# Side-chain swaps in a nanobody against a Pseudomonas antiterminator

The target, a Pseudomonas transcriptional antiterminator or possibly one domain of it: MTYQPLDCGLYDFIEMVCMRHNLLDVEMLDGQRIKARALTTKTSASKEEYLQLESPNLLQEVRLDMISAITVMDEGEGYQRKDFTIGSCAI

The starting nanobody, 115 residues long: QVQLQESGGGLVQAGGSLRLSCAVSGISVSNVNTYWYRQAPGKQRELVAIILPNGRKYYADSAKGRFTISRDNTKNTVYLQMDNLKPEDTAVYYCNARRESDNYWGQGTQVTVSS

Computed backbone of the complex, before any changes:
Amino acid sequence: MTYQPLDCGLYDFIEMVCMRHNLLDVEMLDGQRIKARALTTKTSASKEEYLQLESPNLLQEVRLDMISAITVMDEGEGYQRKDFTIGSCAI
Amino acid sequence: QVQLQESGGGLVQAGGSLRLSCAVSGISVSNVNTYWYRQAPGKQRELVAIILPNGRKYYADSAKGRFTISRDNTKNTVYLQMDNLKPEDTAVYYCNARRESDNYWGQGTQVTVSS
């Protein structure tokens, strides 16, 4: 599938969870769910952007535009589901 | 209650075109992820196209350049325009709507492409 950049507010969210190394429940557009800690983002040679995720036995990457939603799962935080499929960029 | 009804399938010669419709009731198509899947006999169901509430569209590699997903919010209907059809496109086509934990399927419409 052809890569499409995220809405502007979603990049701020991704940067925040990476900086805090939050434990995430990542819902993918294809229905898969991944529970892992956010590490960092990277950009491929073809300008596709990925979120790097770490679980105890696996380092994996997910393409940012294939994410349907993310829930932050860390203790004591509200479990707010951030929907990636809704436009939220302020004009 | 939510209902999805596909239509527009049929028999068509290779190189031809069809437009599938997924008429939705009980929810707004502007509030859900809407998917087209297809399943050929003896094969796993495969994703064809996605349209998101914000209007973003995605296509499987097999569909790129030939298929177009679109939405008409006034008619609460999602479409799949299929051009330059090939025998390999022969399948039952399903529309699927998802919102958080909710997951709704239509009954499917048969598309048959003859050589």
């Amino acid at each position: 599938m052809t890569y499409q950049p995220l809405d502007c507010g979603l990049y701020d969210f991704i940067e925040m969870v990476c900086m805090r190394h939050n434990l995430l429940d990542v819902e993918m557009l294809d229905g898969q769910r991944i529970k892992a800690r956010a590490l960092t983002t990277k950009t491929s040679a073809s300008k596709e952007e990925y979120l790097q995720l770490e679980s105890p036995n696996l380092l994996q990457e997910v393409r940012l535009d294939m994410i349907s939603a993310i829930t932050v799962m860390d203790e004591g935080e509200g479990y707010q589901r951030k929907d990636f499929t809704i436009g939220s960029c302020a004009i | 209650q939510v209902q999805l009804q596909e239509s527009g399938g049929g028999l068509v010669q290779a190189g031809g075109s069809l437009r599938l419709s997924c008429a939705v009731s009980g929810i707004s198509v502007s509030n859900v992820n809407t998917y087209w899947y297809r399943q050929a006999p003896g094969k796993q169901r495969e994703l064809v196209a996605i349209i998101l509430p914000n209007g973003r569209k995605y296509y499987a590699d097999s569909a790129k350049g030939r298929f177009t997903i679109s939405r008409d919010n006034t008619k609460n209907t999602v479409y799949l325009q299929m051009d330059n059809l090939k025998p390999e496109d022969t399948a039952v086509y399903y529309c699927n709507a998802r919102r958080e934990s909710d997951n709704y399927w239509g009954q499917g419409t048969q598309v048959t492409v003859s050589s």

The site consists mostly of target loops: the N-terminal stretch from M1 to D7, the turn at L29 and D30, and F84 to G87 near the C-terminus. Helical D65 and M66 and a few strand residues complete it, and the binder's CDR2 supplies most of the starting contacts.

All structures and outcomes here are computed predictions, not experimental measurements. Numbering is sequential along each chain and follows no antibody scheme. Every swap is in the binder, and each variant is compared with the parent sequence, the best design up to that point.

## 1. R98P

What happens when proline replaces arginine in CDR3? The predicted effect is negative. R98 only grazes the target's L29, D30 and G31, and the variant has no reliable binding pose. Proline removes a charge near D30 and restricts the backbone, either of which might matter.

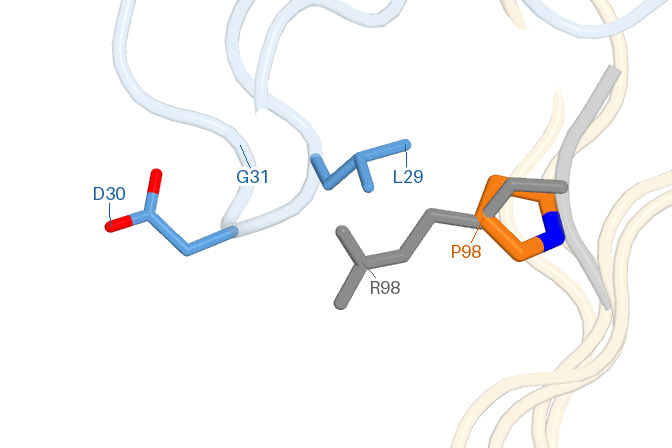
R98P overlaid on the parent's pose near target L29, D30 and G31, with the old side chain gray, the new one orange and target residues blue. Each close-up shows one of several predicted models, with close polar atoms joined by dashes; the discussion ignores those that don't recur across predictions.

## 2. P53Q/Y59L

How does CDR2 respond to glutamine at 53 and leucine at 59? The pair is predicted to be harmful. In the parent, P53 rests against target T85, while Y59 brushes target M1. Both rings disappear, the variant's placement is uncertain, and neither swap can be blamed separately.

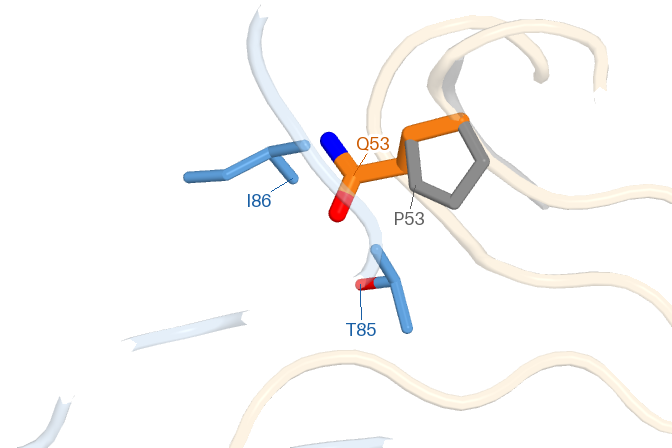
P53Q beside target T85 and I86.

## 3. E100G

What comes of removing a side chain from CDR3? E100G has a positive predicted effect. E100 lies against target R81, whereas glycine only skims R81 and E27. The contacts do not explain the gain, though shedding a negative charge near E27 or freeing the loop could help. E100G joins the parent sequence.

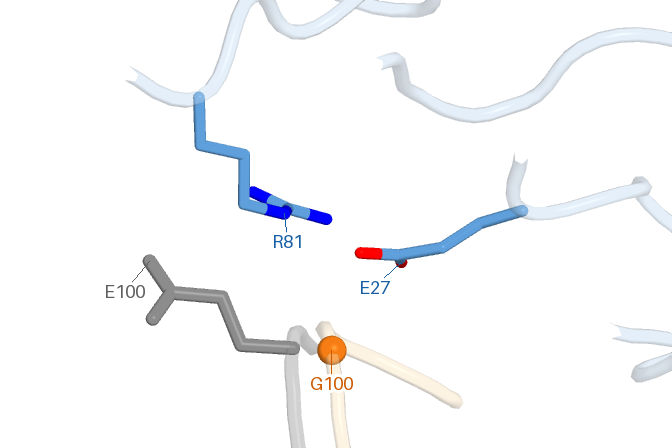
E100G near target E27 and R81.

## 4. Y59R

Can arginine stand in for this CDR2 tyrosine? The predicted effect is strongly negative, and no dependable pose emerges. Y59's faint contact with target M1 hardly accounts for that. The ring may instead support the binder's own structure next to Y58, which touches the target extensively.

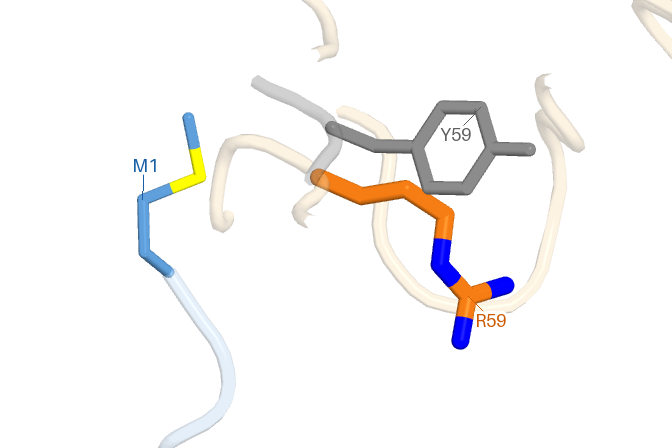
Y59R near target M1.

## 5. L52M

Are leucine and methionine interchangeable in CDR2? L52M is predicted to be very harmful. L52 nestles against target L29 and T85, linking two loops, and methionine yields no trustworthy arrangement. Both are hydrophobic, so leucine's compact, branched shape probably matters.

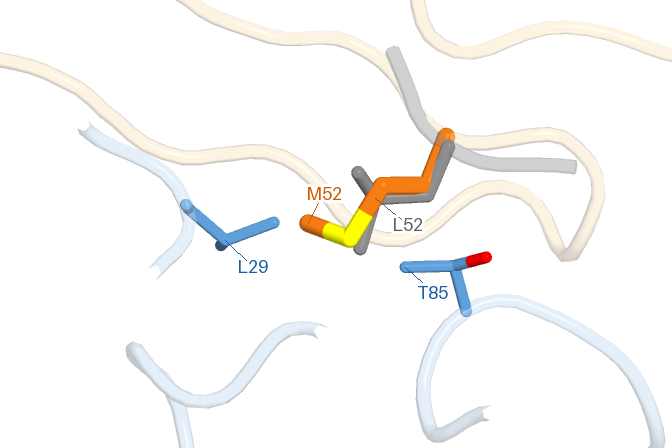
L52M with target L29 and T85.

## 6. N54H

What does histidine do in place of CDR2's asparagine? Its predicted effect is negative. N54 hydrogen-bonds to the backbone of target T85 through both its main chain and its side chain, and packs against T85 and I86. Histidine can form hydrogen bonds too, but its ring may not suit this geometry, and the pose becomes uncertain.

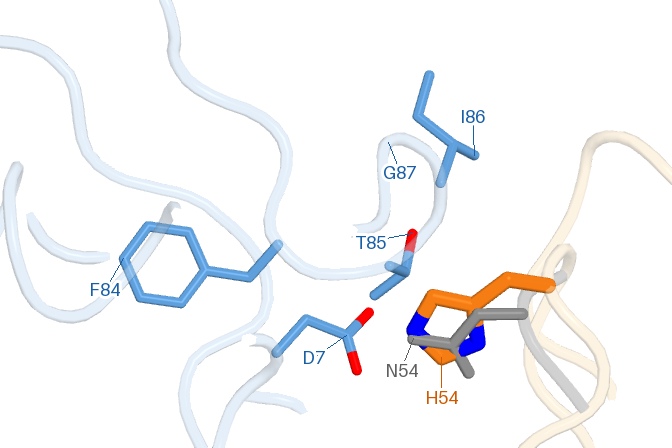
N54H beside target F84, T85, I86 and G87.

## 7. N54Y

And tyrosine at the same position? This swap is predicted to be highly harmful, again without a credible pose. Tyrosine is larger than histidine and holds its polar group far from the main chain. Together, the two variants suggest that pairing with the target's T85 backbone calls for a short polar side chain.

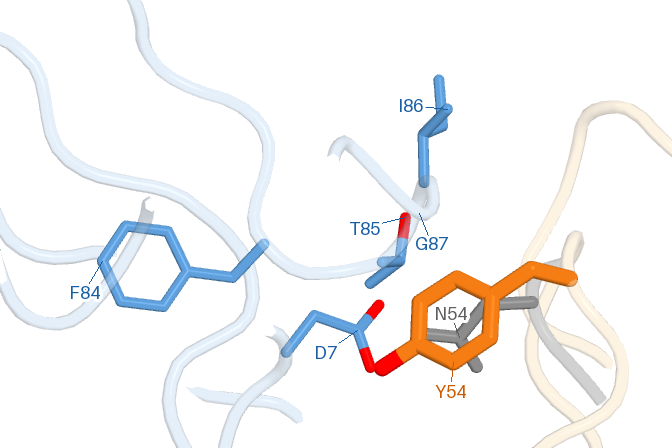
N54Y beside target F84, T85, I86 and G87.

## 8. P53N

How does asparagine fare in place of the CDR2 proline? The predicted effect is sharply negative, and the binder cannot be placed with confidence. Besides touching target T85, P53 restricts the backbone between L52 and N54. A more flexible residue plausibly loosens the hold of all three on T85.

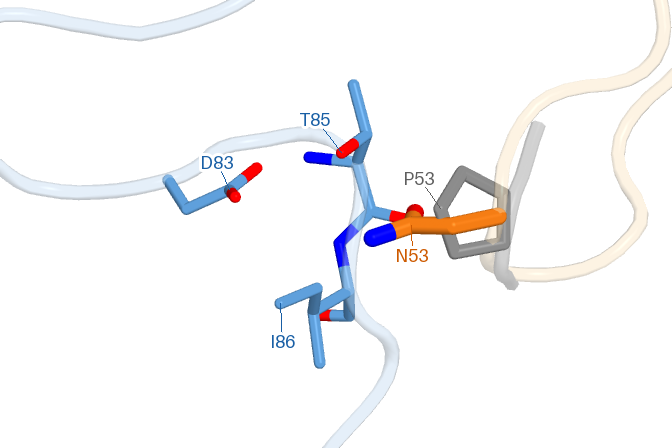
P53N overlaid on the parent's pose near target D83, T85 and I86.

## 9. I50V/G100Q

What follows from shortening a CDR2 side chain while adding one in CDR3? The combination is predicted to be very harmful. I50 leans on target M1, and G100 passes lightly by target E27 and R81. Valine might leave a gap, or glutamine might hinder the loop, but this variant has no reliable pose and cannot separate the two.

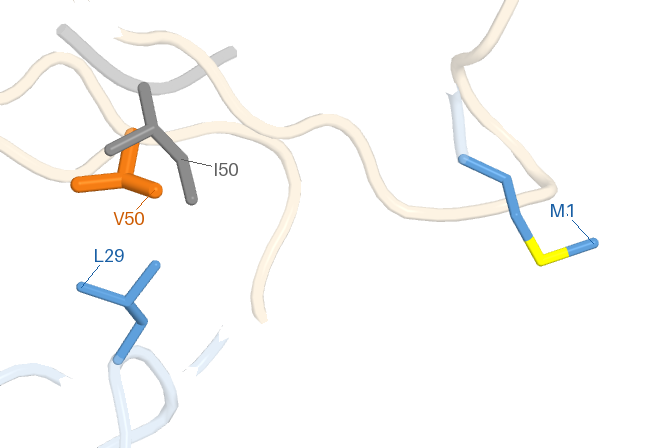
I50V near target M1 and L29.

## 10. R56Y

What if tyrosine replaces the CDR2 arginine? A large negative effect is predicted. R56 has only glancing contacts with target Q4, P5, L6 and D65, and tyrosine gives no convincing pose. With target D7 and D65 nearby, a flexible, positively charged side chain may suit this spot better than a neutral ring.

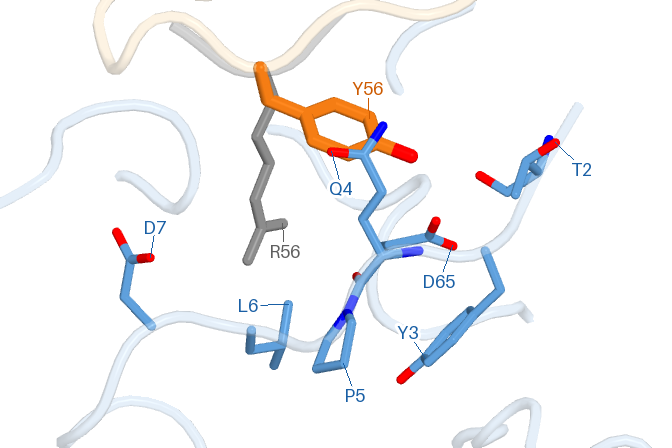
R56Y overlaid on the parent's pose near target Q4, P5, L6, D7 and D65.

## 11. R56K

How does lysine compare with that arginine? R56K is predicted to be helpful. Where arginine only brushes the target, lysine hydrogen-bonds to the backbone of P5. It keeps the positive charge, and its smaller tip probably reaches the carbonyl more easily. Meanwhile, binder Y58 gains packing against target M66 and loses a hydrogen bond to the D65 backbone. The parent sequence now carries R56K and E100G.

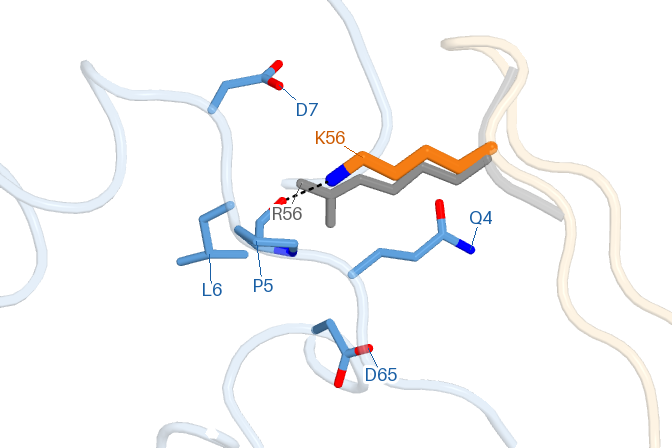
R56K beside target Q4, P5, L6, D7 and D65.

## 12. R98P

What does the CDR3 proline do in this updated parent? Here the predicted effect is strongly negative. R98 still makes only marginal contact with target L29, D30 and G31, and the variant again lacks a dependable pose. Such light contacts leave the size of the loss unexplained.

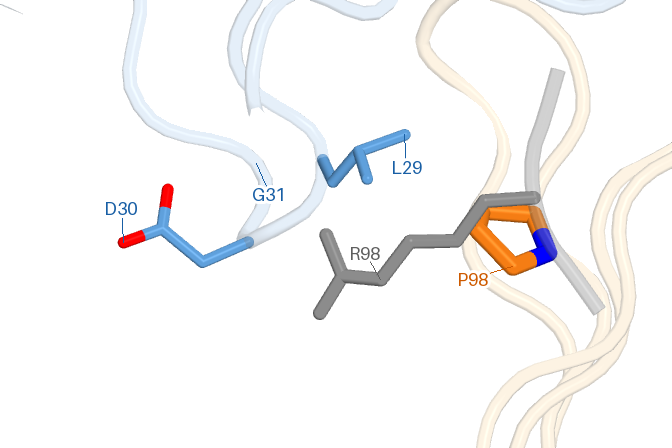
R98P overlaid on the parent's pose near target L29, D30 and G31.

## 13. N33R

How does arginine behave in place of asparagine in CDR1? It is predicted to be severely harmful. In the current parent, N33 hydrogen-bonds to target S68. Arginine is much longer and may overshoot that partner or crowd the interface, although no firm pose is available to check this.

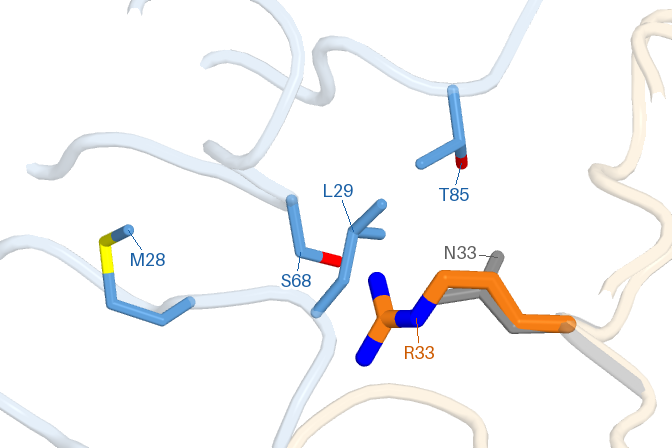
N33R overlaid on the parent's pose near target L29, S68 and T85.

## 14. Y35R

And arginine in place of the CDR1 tyrosine? The predicted effect is negative by a wide margin, leaving the pose unresolved. Y35 packs against target L29 and hydrogen-bonds to its backbone. Despite the acidic D30 next door, a charged side chain may be poorly accommodated against that leucine.

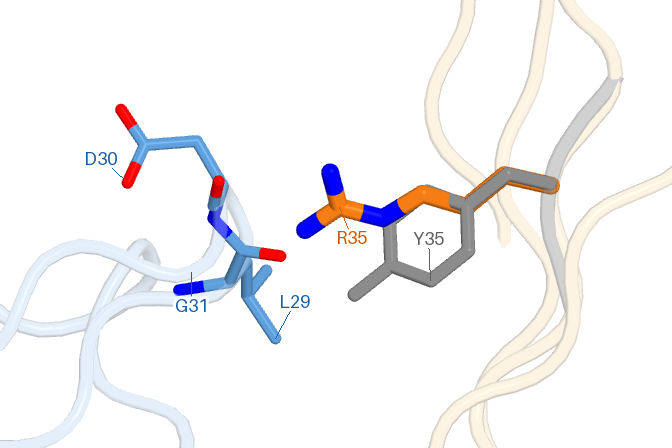
Y35R overlaid on the parent's pose near target L29, D30 and G31.

## 15. Y35I/R98P

What happens with isoleucine at 35 and proline at 98 together? The pair is predicted to be very helpful. I35 gives up tyrosine's contacts with target L29 and packs against D30, while P98 settles onto D30 and G31, which arginine only grazed.

Other binder residues now engage L29: N33 hydrogen-bonds to its backbone, and I50 and Y58 pack against it. I50 loses contact with target M1, and P53 with target I86.

Two compact side chains may let the target's turn sit more snugly. R98P alone is predicted to be harmful in both earlier parents, so context seems to matter, but Y35I is never tried alone and the credit cannot be divided. Both swaps enter the parent sequence.

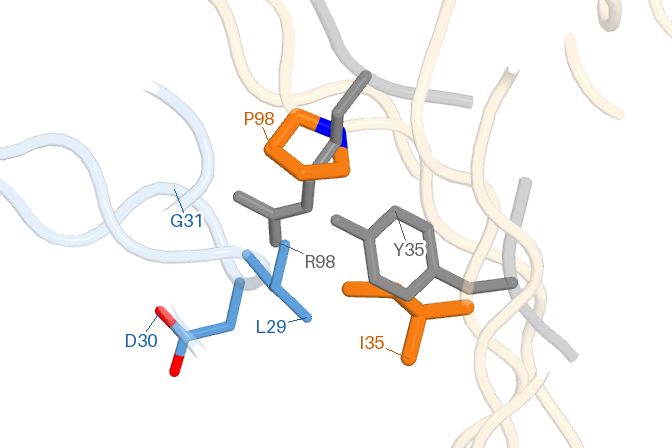
Y35I/R98P beside target L29, D30 and G31.

## 16. N33I/P53I

What do isoleucines at 33 in CDR1 and 53 in CDR2 bring? Their joint predicted effect is strongly negative, with no reliable pose. N33 now hydrogen-bonds to target S68 and the L29 backbone, which an isoleucine side chain cannot do. P53's ring against target T85 also goes, so either swap or both could be responsible.

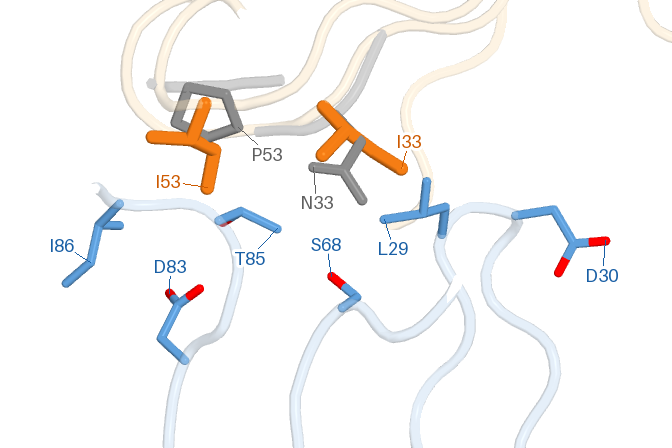
N33I/P53I overlaid on the parent's pose near target L29, S68 and T85.

## What this target wants from a binder

The best design carries Y35I/R56K/R98P/E100G: QVQLQESGGGLVQAGGSLRLSCAVSGISVSNVNTIWYRQAPGKQRELVAIILPNGKKYYADSAKGRFTISRDNTKNTVYLQMDNLKPEDTAVYYCNAPRGSDNYWGQGTQVTVSS

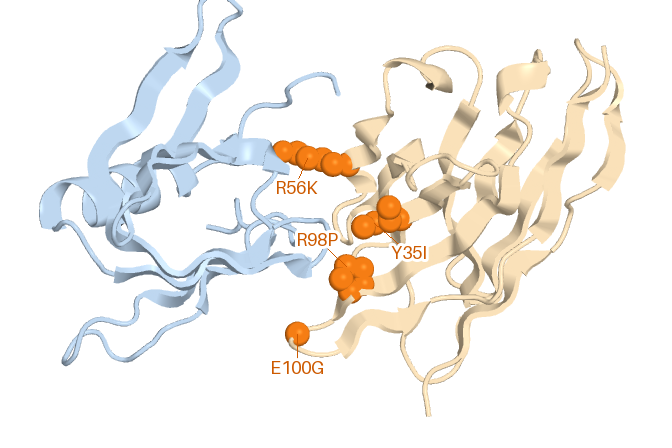
The final complex, with the target pale blue, the binder pale orange and side chains that differ from the start as orange spheres.

This design is predicted to be far better than the start, and its interface is modelled with confidence.

At the target's L29–G31 turn, the predictions favor compact, nonpolar I35 and P98 as a pair, with I50 and L52 against L29. Short, polar N33 bonds to the L29 backbone and S68. At target T85, they favor branched L52, rigid P53 and hydrogen-bonding N54.

Along the target's N-terminus, they favor lysine at 56, which in the final model bonds to the P5 backbone and forms a salt bridge with D7. Binder L47 covers M1, K64 bonds to T2, and the K57 backbone bonds to Q4. Aromatic Y58 spans target M1, Q4, L29, D65 and M66 and hydrogen-bonds to D65. These last four binder positions are never varied, so only their modelled contacts support them.

Away from the main contacts, the predictions favor tyrosine at 59 and glycine at 100. They argue against arginine at 33, 35 or 59, aromatic rings at 54 or 56, methionine at 52, giving up the proline at 53, and introducing proline at 98 while Y35 remains.